Target, a bacterial DUF7832 domain-containing protein: MKYDDIKWHLNDEFPQDLDSKRTLTHMGIFMGWVIDMKLEGEILKENFYKELQKFRERKITGADFLELCSDCKLVSEDLNTEANEFAKDYYDSGQYFDDYVEYSDDNFLTIFHEPNTWEKYESIKRVITERYEEWKNN

Starting minibinder: SPLREFKRALRAEIREVSLPQLAEIDGRKAAARARGGRSDRRLVRELTELRGDVKATFALLLTLVHRIQ

Here is the predicted structure of the unmutated complex.
Amino acid sequence: MKYDDIKWHLNDEFPQDLDSKRTLTHMGIFMGWVIDMKLEGEILKENFYKELQKFRERKITGADFLELCSDCKLVSEDLNTEANEFAKDYYDSGQYFDDYVEYSDDNFLTIFHEPNTWEKYESIKRVITERYEEWKNN
Amino acid sequence: SPLREFKRALRAEIREVSLPQLAEIDGRKAAARARGGRSDRRLVRELTELRGDVKATFALLLTLVHRIQ
Repeated sequence: MKYDDIKWHLNDEFPQDLDSKRTLTHMGIFMGWVIDMKLEGEILKENFYKELQKFRERKITGADFLELCSDCKLVSEDLNTEANEFAKDYYDSGQYFDDYVEYSDDNFLTIFHEPNTWEKYESIKRVITERYEEWKNN
Repeated sequence: SPLREFKRALRAEIREVSLPQLAEIDGRKAAARARGGRSDRRLVRELTELRGDVKATFALLLTLVHRIQ
């Protein structure tokens, strides 16, 4: 199953002043949360353990990770079983994207203008974690 | 703010429109997989592409809602 893809965001309305890698920011933040929670899939553990470690050391962003390891996509093979159940209810439903927009700066023209910083990552990670805990307890 | 609340409500409505469409696509894919014919495998690929198009369209709509002043 494919949860997200860079190509879905690269249309005629994509801001011409932005690098196309900006489409990966929200996807990469979710993947970063997966990696920090140790919810990554076995394919990533077996084939991309160095990149997983680089992310945990904050040497690469989640967007970098998806570019290097997942062909600029977020797919079910990137996640373990539990994370896939969560992502079906939270990511594929559009609720994650809605939360990402909700916590985006209103002064930016698009959500793709949000900077891909560790401060932004930590902010959104708190939101994802809260949703995950709510989901687990339901 | 009233504008933020309006945007939140509009994004929620856009999501609600998309969910039945995704569920129907997923149901048709599951049925085609269960049949397992050659034309059914082609149908699964086409429905997968359509699912991506639906996702891309609704993502764009949510991005445009963000732009409302």

All structures and binding outcomes described here were computed, and none was measured experimentally.

## Mutant 1

The variant with binder arginine 15 changed to valine and leucine 60 to lysine probably bound the target far worse than the parent sequence. In the first helix, Val15 still lay against target Gly94 and Asp98 but lost arginine's salt bridge to Asp98 and its contact with Gln95. In the second helix, Lys60 only grazed target Glu13, against which leucine had packed, despite their complementary charges.

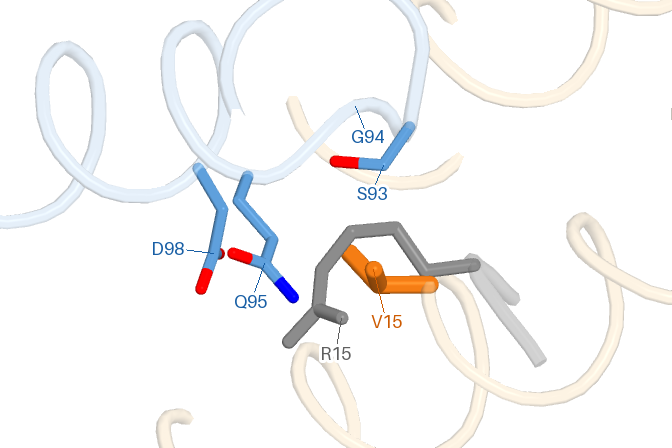
Arginine 15 to valine near target Ser93, Gly94, Gln95 and Asp98, with the old side chain in gray, the new in orange and target residues in blue. These views use one predicted model apiece and draw its polar contacts as dashes; the description keeps to bonds found in a majority of the models.

## Mutant 2

According to the structural model, changing binder arginine 11 to asparagine and alanine 56 to isoleucine greatly decreased binding. No reliable complex was obtained. Arg11 had paired with Asp98 and Glu102 on a target helix and rested against Val101, while Ala56 had packed against target Trp8. Asparagine lacks arginine's reach and charge, and isoleucine may have crowded the tryptophan, so either could have been responsible.

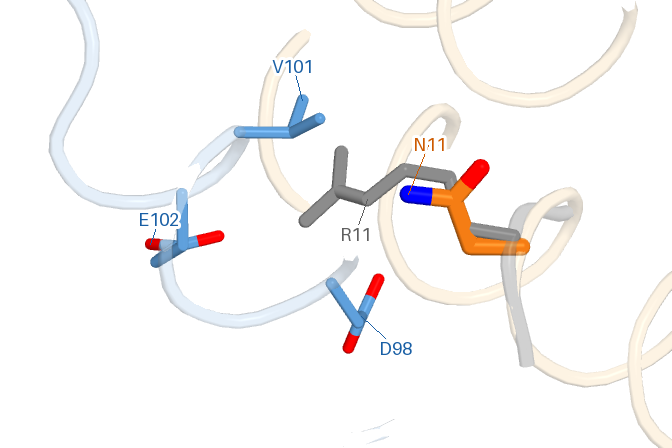
Arginine 11 to asparagine, superposed on the parent pose, near target Asp98, Val101 and Glu102.

## Mutant 3

Modelled with the target, the variant changing binder lysine 55 to methionine and histidine 66 to tyrosine appeared a much weaker binder. Lys55 had packed against target Trp8 and engaged Asp92 through a salt bridge and a backbone hydrogen bond, whereas methionine made only glancing contacts. Tyr66 retained histidine's contacts with target Phe108, Thr110 and Ile111 and added Val101, Asp105 and Asp106. The loss at position 55 plausibly outweighed these additions.

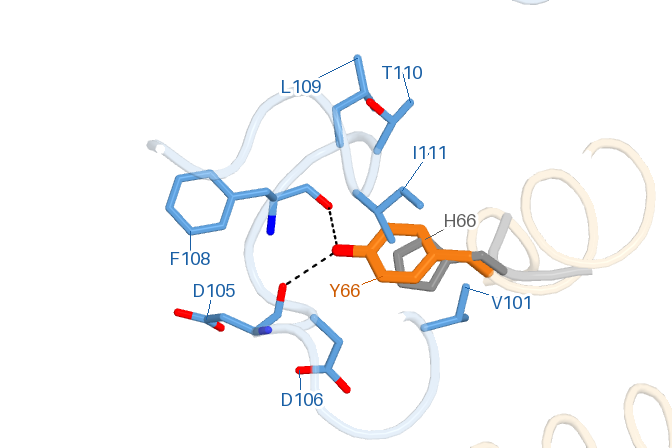
Histidine 66 to tyrosine among target Val101, Asp105, Asp106, Phe108, Thr110 and Ile111.

## Mutant 4

With binder arginine 67 changed to glutamate, predicted binding came out far weaker than for the parent sequence. The salt bridge from the end of the second helix to target Glu13 disappeared, and Glu67 lay against target Thr110 instead. The charge reversal probably both removed an attraction and introduced repulsion from an acidic surface.

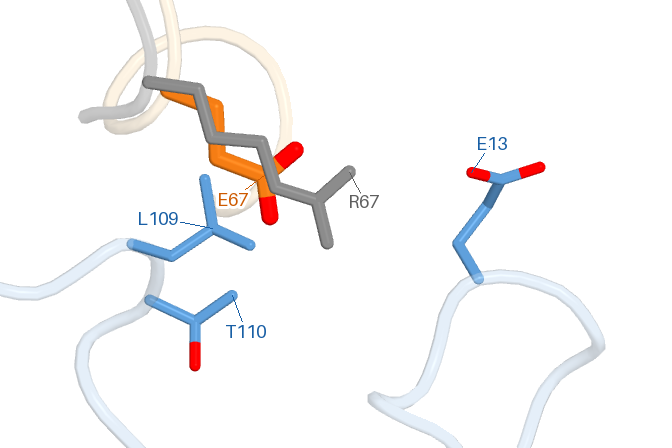
Arginine 67 to glutamate near target Glu13, Leu109 and Thr110.

## Mutant 5

The variant with binder histidine 66 changed to phenylalanine and arginine 67 to methionine probably bound far worse. Phe66 kept the packing against target Thr110 and Ile111 and reached Val101, but could not form histidine's hydrogen bond to the Phe108 backbone. Met67 exchanged the Glu13 salt bridge for contact with Thr110. Both positions lost polar interactions, and their effects could not be separated here.

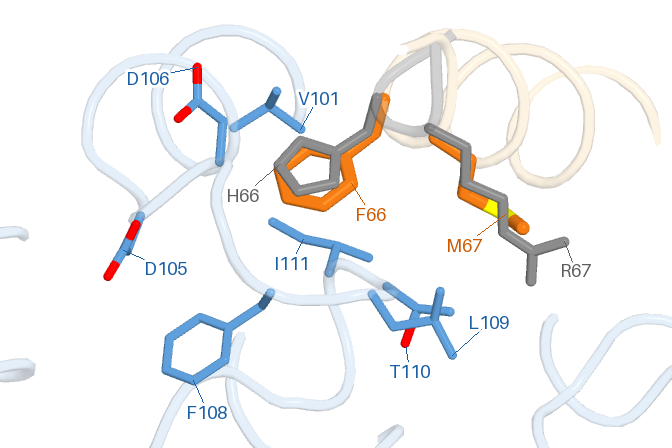
Histidine 66 to phenylalanine and arginine 67 to methionine near target Val101, Phe108, Thr110 and Ile111.

## Mutant 6

In the model, changing binder leucine 19 to arginine and leucine 22 to methionine sharply decreased binding. These first-helix leucines had respectively packed against target Ser93 and brushed Asp92, and neither replacement held a persistent contact. Binder Arg4 also lost its salt bridge to target Asp106. Added positive charge apparently offered little where it found no partner.

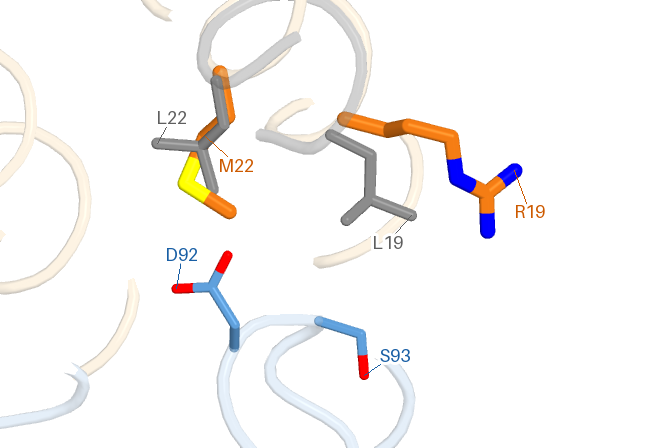
Leucine 19 to arginine and leucine 22 to methionine near target Asp92 and Ser93.

## Mutant 7

The binder arginine 15 to glycine variant, modelled in complex, seemed a far weaker binder. It adopted a different pose, in which Gly15 had no lasting contact with the target. Glycine removes the side chain that had spanned target Gly94, Gln95 and Asp98, and it can also destabilize a helix. This single substitution suggested that Arg15 helped to set the binder's position.

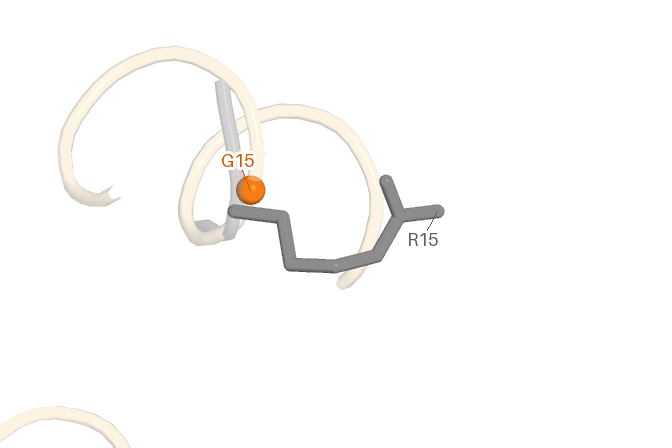
Arginine 15 to glycine, with the parent binder superposed on the mutant pose and no target residue near enough to be drawn.

## Mutant 8

With binder arginine 15 changed to tyrosine and glycine 52 to valine, computed binding came out much weaker, and the placement of the binder was uncertain. Tyrosine could not reproduce the salt bridge to target Asp98. Gly52 had lightly touched target Trp8, where a branched side chain may not have fitted.

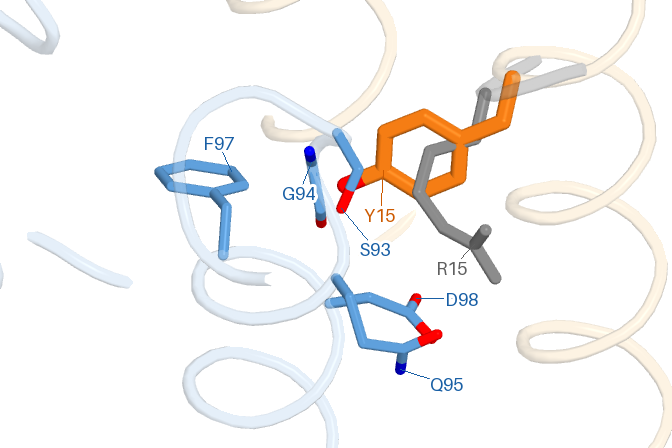
Arginine 15 to tyrosine, superposed on the parent pose, near target Ser93, Gly94, Gln95, Phe97 and Asp98.

## Mutant 9

The variant with binder arginine 4 changed to lysine and histidine 66 to phenylalanine probably bound far better, and it became the parent sequence. Lys4 merely grazed target Glu102, giving up arginine's backbone hydrogen bond there and its salt bridges to Glu102 and Asp106. Phe66 lost the hydrogen bond to target Phe108 but packed broadly against Val101, Ser104, Asp105, Asp106, Thr110 and Ile111. Binder Ala59 also gained contact with target Phe97.

Fuller burial of the ring was a plausible explanation, although neither substitution was tested alone. Phe66 had packed less extensively in mutant 5, so its fit seemed to depend on the accompanying residues.

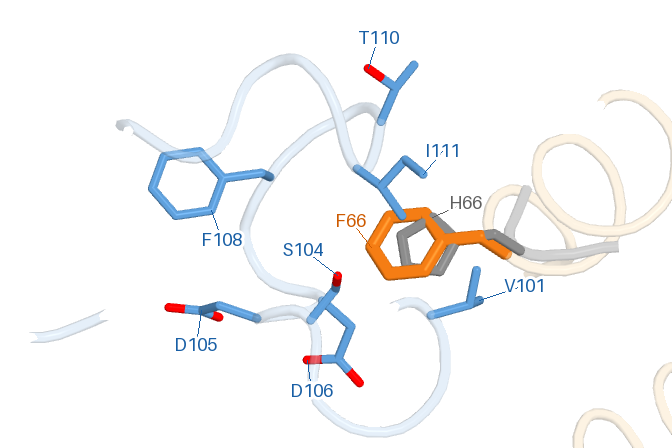
Histidine 66 to phenylalanine among target Val101, Ser104, Asp105, Asp106, Phe108, Thr110 and Ile111.

## Mutant 10

According to the model, changing binder alanine 59 to proline and phenylalanine 66 back to histidine greatly decreased binding. His66 recovered the hydrogen bond to the target Phe108 backbone but no longer packed against Ser104, Asp105 or Asp106. Pro59 kept the contact with target Phe97 and added His9, yet proline within a helix disrupts backbone hydrogen bonding and may have strained the binder.

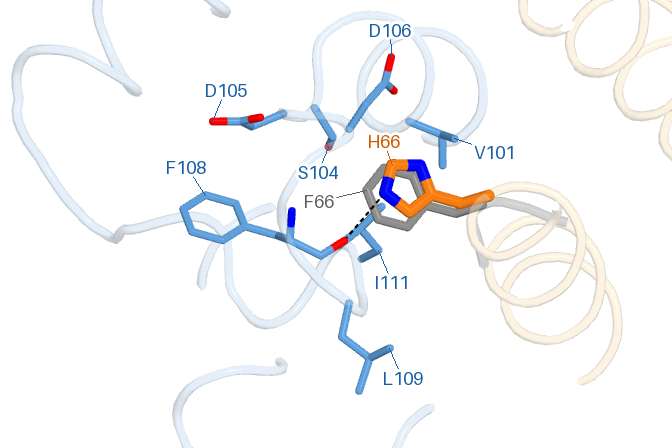
Phenylalanine 66 to histidine near target Val101, Ser104, Asp105, Asp106, Phe108 and Ile111.

## Mutant 11

Modelled with the target, the variant changing binder arginine 11 to glutamate and alanine 56 to isoleucine appeared far weaker. No dependable pose emerged. Glu11 would have faced target Asp98 and Glu102, turning arginine's salt bridges into repulsion. As in mutant 2, however, crowding of target Trp8 by Ile56 remained an alternative explanation.

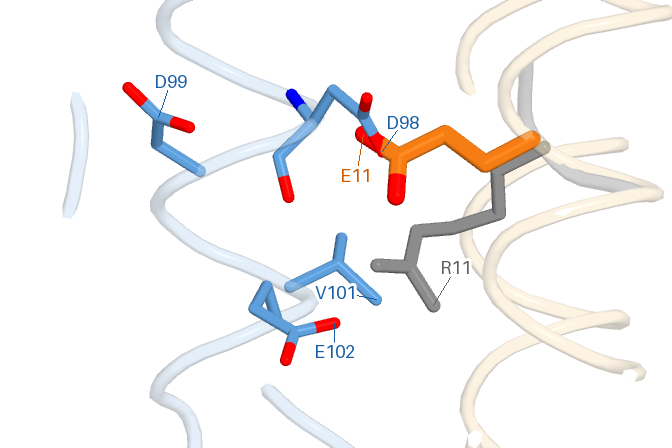
Arginine 11 to glutamate, superposed on the parent pose, near target Asp98, Asp99, Val101 and Glu102.

## Mutant 12

With binder arginine 67 alone changed to methionine, predicted binding came out weaker than for the parent sequence. Met67 kept the contact with target Thr110 and added Leu109, but lost the Glu13 salt bridge. Elsewhere, binder Arg15 lost a hydrogen bond to target Gln95, and Ala59 left Phe97. Together with mutant 4, this suggested that extra nonpolar contact did not replace positive charge here.

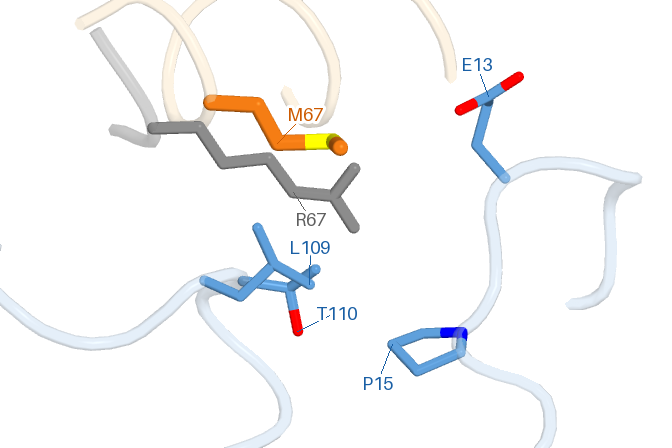
Arginine 67 to methionine near target Glu13, Pro15, Leu109 and Thr110.

## Mutant 13

The variant with binder arginine 11 changed to aspartate and arginine 51 to glutamine probably bound far worse, and it could not be placed reliably. Aspartate would have put negative charge opposite target Asp98 and Glu102, while neutral glutamine could not maintain the second helix's Arg51 salt bridge to target Asp92. The loss of the pose, with Ala56 intact, was consistent with a need for basic partners at one or both sites.

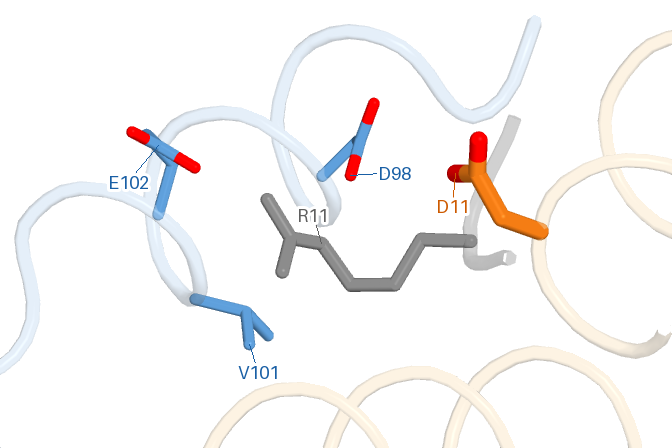
Arginine 11 to aspartate, superposed on the parent pose, near target Asp98, Val101 and Glu102.

## Mutant 14

In the structural model, changing binder serine 18 to tyrosine increased binding, and this mutant became the parent sequence. Serine had made no stable contact from the first helix, whereas Tyr18 packed against target Ser93 and hydrogen-bonded to the Asp92 backbone. Binder Arg15 shifted as well, trading its Gly94 contact and Gln95 hydrogen bond for hydrogen bonds to the side chain and backbone of Ser93. Tyrosine's length and hydroxyl group probably let a previously idle position engage the target.

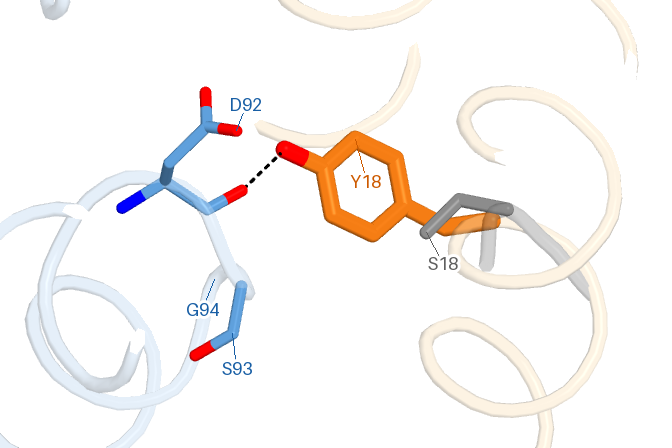
Serine 18 to tyrosine near target Asp92, Ser93 and Gly94.

## Mutant 15

The modelled variant changing binder arginine 15 to tyrosine and lysine 55 to aspartate seemed a much weaker binder. Its position on the target was unresolved. Tyrosine was unlikely to reproduce arginine's hydrogen bonding to target Ser93. Asp55 would have placed a like charge beside target Asp92, and it lacked the long lysine chain that had rested on Trp8.

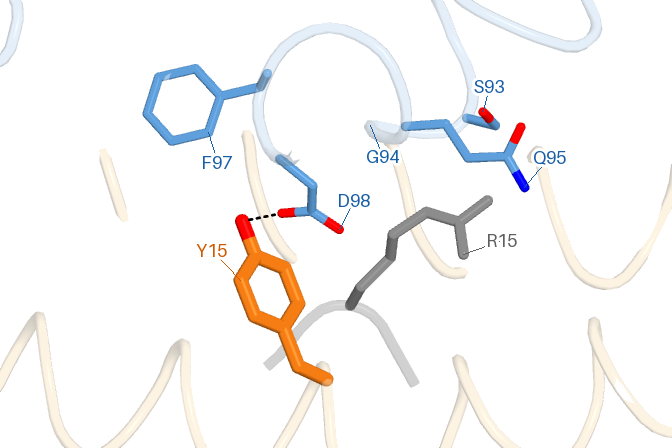
Arginine 15 to tyrosine near target Ser93, Gly94, Gln95, Phe97 and Asp98.

## Mutant 16

With binder phenylalanine 66 changed to glutamate, computed binding came out far weaker. Of the ring's packing partners, only target Val101 remained. Binder Arg15 also lost its hydrogen bonds to target Ser93, although it formed a salt bridge with Asp98. A carboxylate was probably ill suited to a site combining nonpolar surface with acidic Asp105 and Asp106.

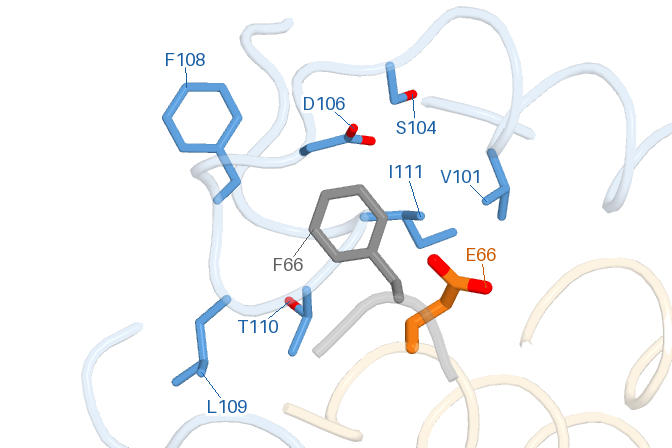
Phenylalanine 66 to glutamate near target Val101, Ser104, Asp106, Phe108, Thr110 and Ile111.

## Final design and interface preferences

Mutant 14 was the best design overall, carrying arginine 4 to lysine, serine 18 to tyrosine and histidine 66 to phenylalanine. Its complex was modelled with confidence, and it was predicted to bind far better than the starting minibinder.

Final sequence: SPLKEFKRALRAEIREVYLPQLAEIDGRKAAARARGGRSDRRLVRELTELRGDVKATFALLLTLVFRIQ

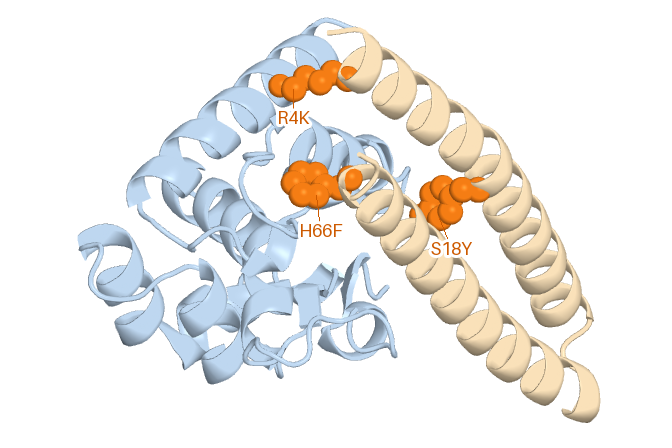
The final complex, with the target in pale blue, the binder in pale orange and side chains differing from the start as orange spheres.

The predictions favored long, basic binder side chains opposite the target's acidic residues: Arg8 at Glu102, Arg11 at Asp98 and Glu102, and Arg51 and Lys55 at Asp92. Evidence for positions 11, 51 and 55 came only from paired substitutions, and position 8 was never varied. Arginine was also preferred at position 15, which hydrogen-bonded to target Ser93, and at position 67, although the final model showed Arg67 against Thr110 without its earlier Glu13 salt bridge. The salt bridges of Arg4 were dispensable alongside Phe66.

Aromatic residues were favored at two binder positions: phenylalanine 66, against target Val101, Ile111 and the intervening loop, and tyrosine 18, beside Leu19 at target Asp92 and Ser93. Between them, binder Ala56 met target Trp8, while Ala59, Leu62 and Thr63 covered Phe97. The models argued against glycine at position 15 and acidic residues at 66 and 67. Less conclusively, they disfavored acidic residues at 11 and 55, branched side chains at 52 and 56 beside target Trp8, and proline within the second helix.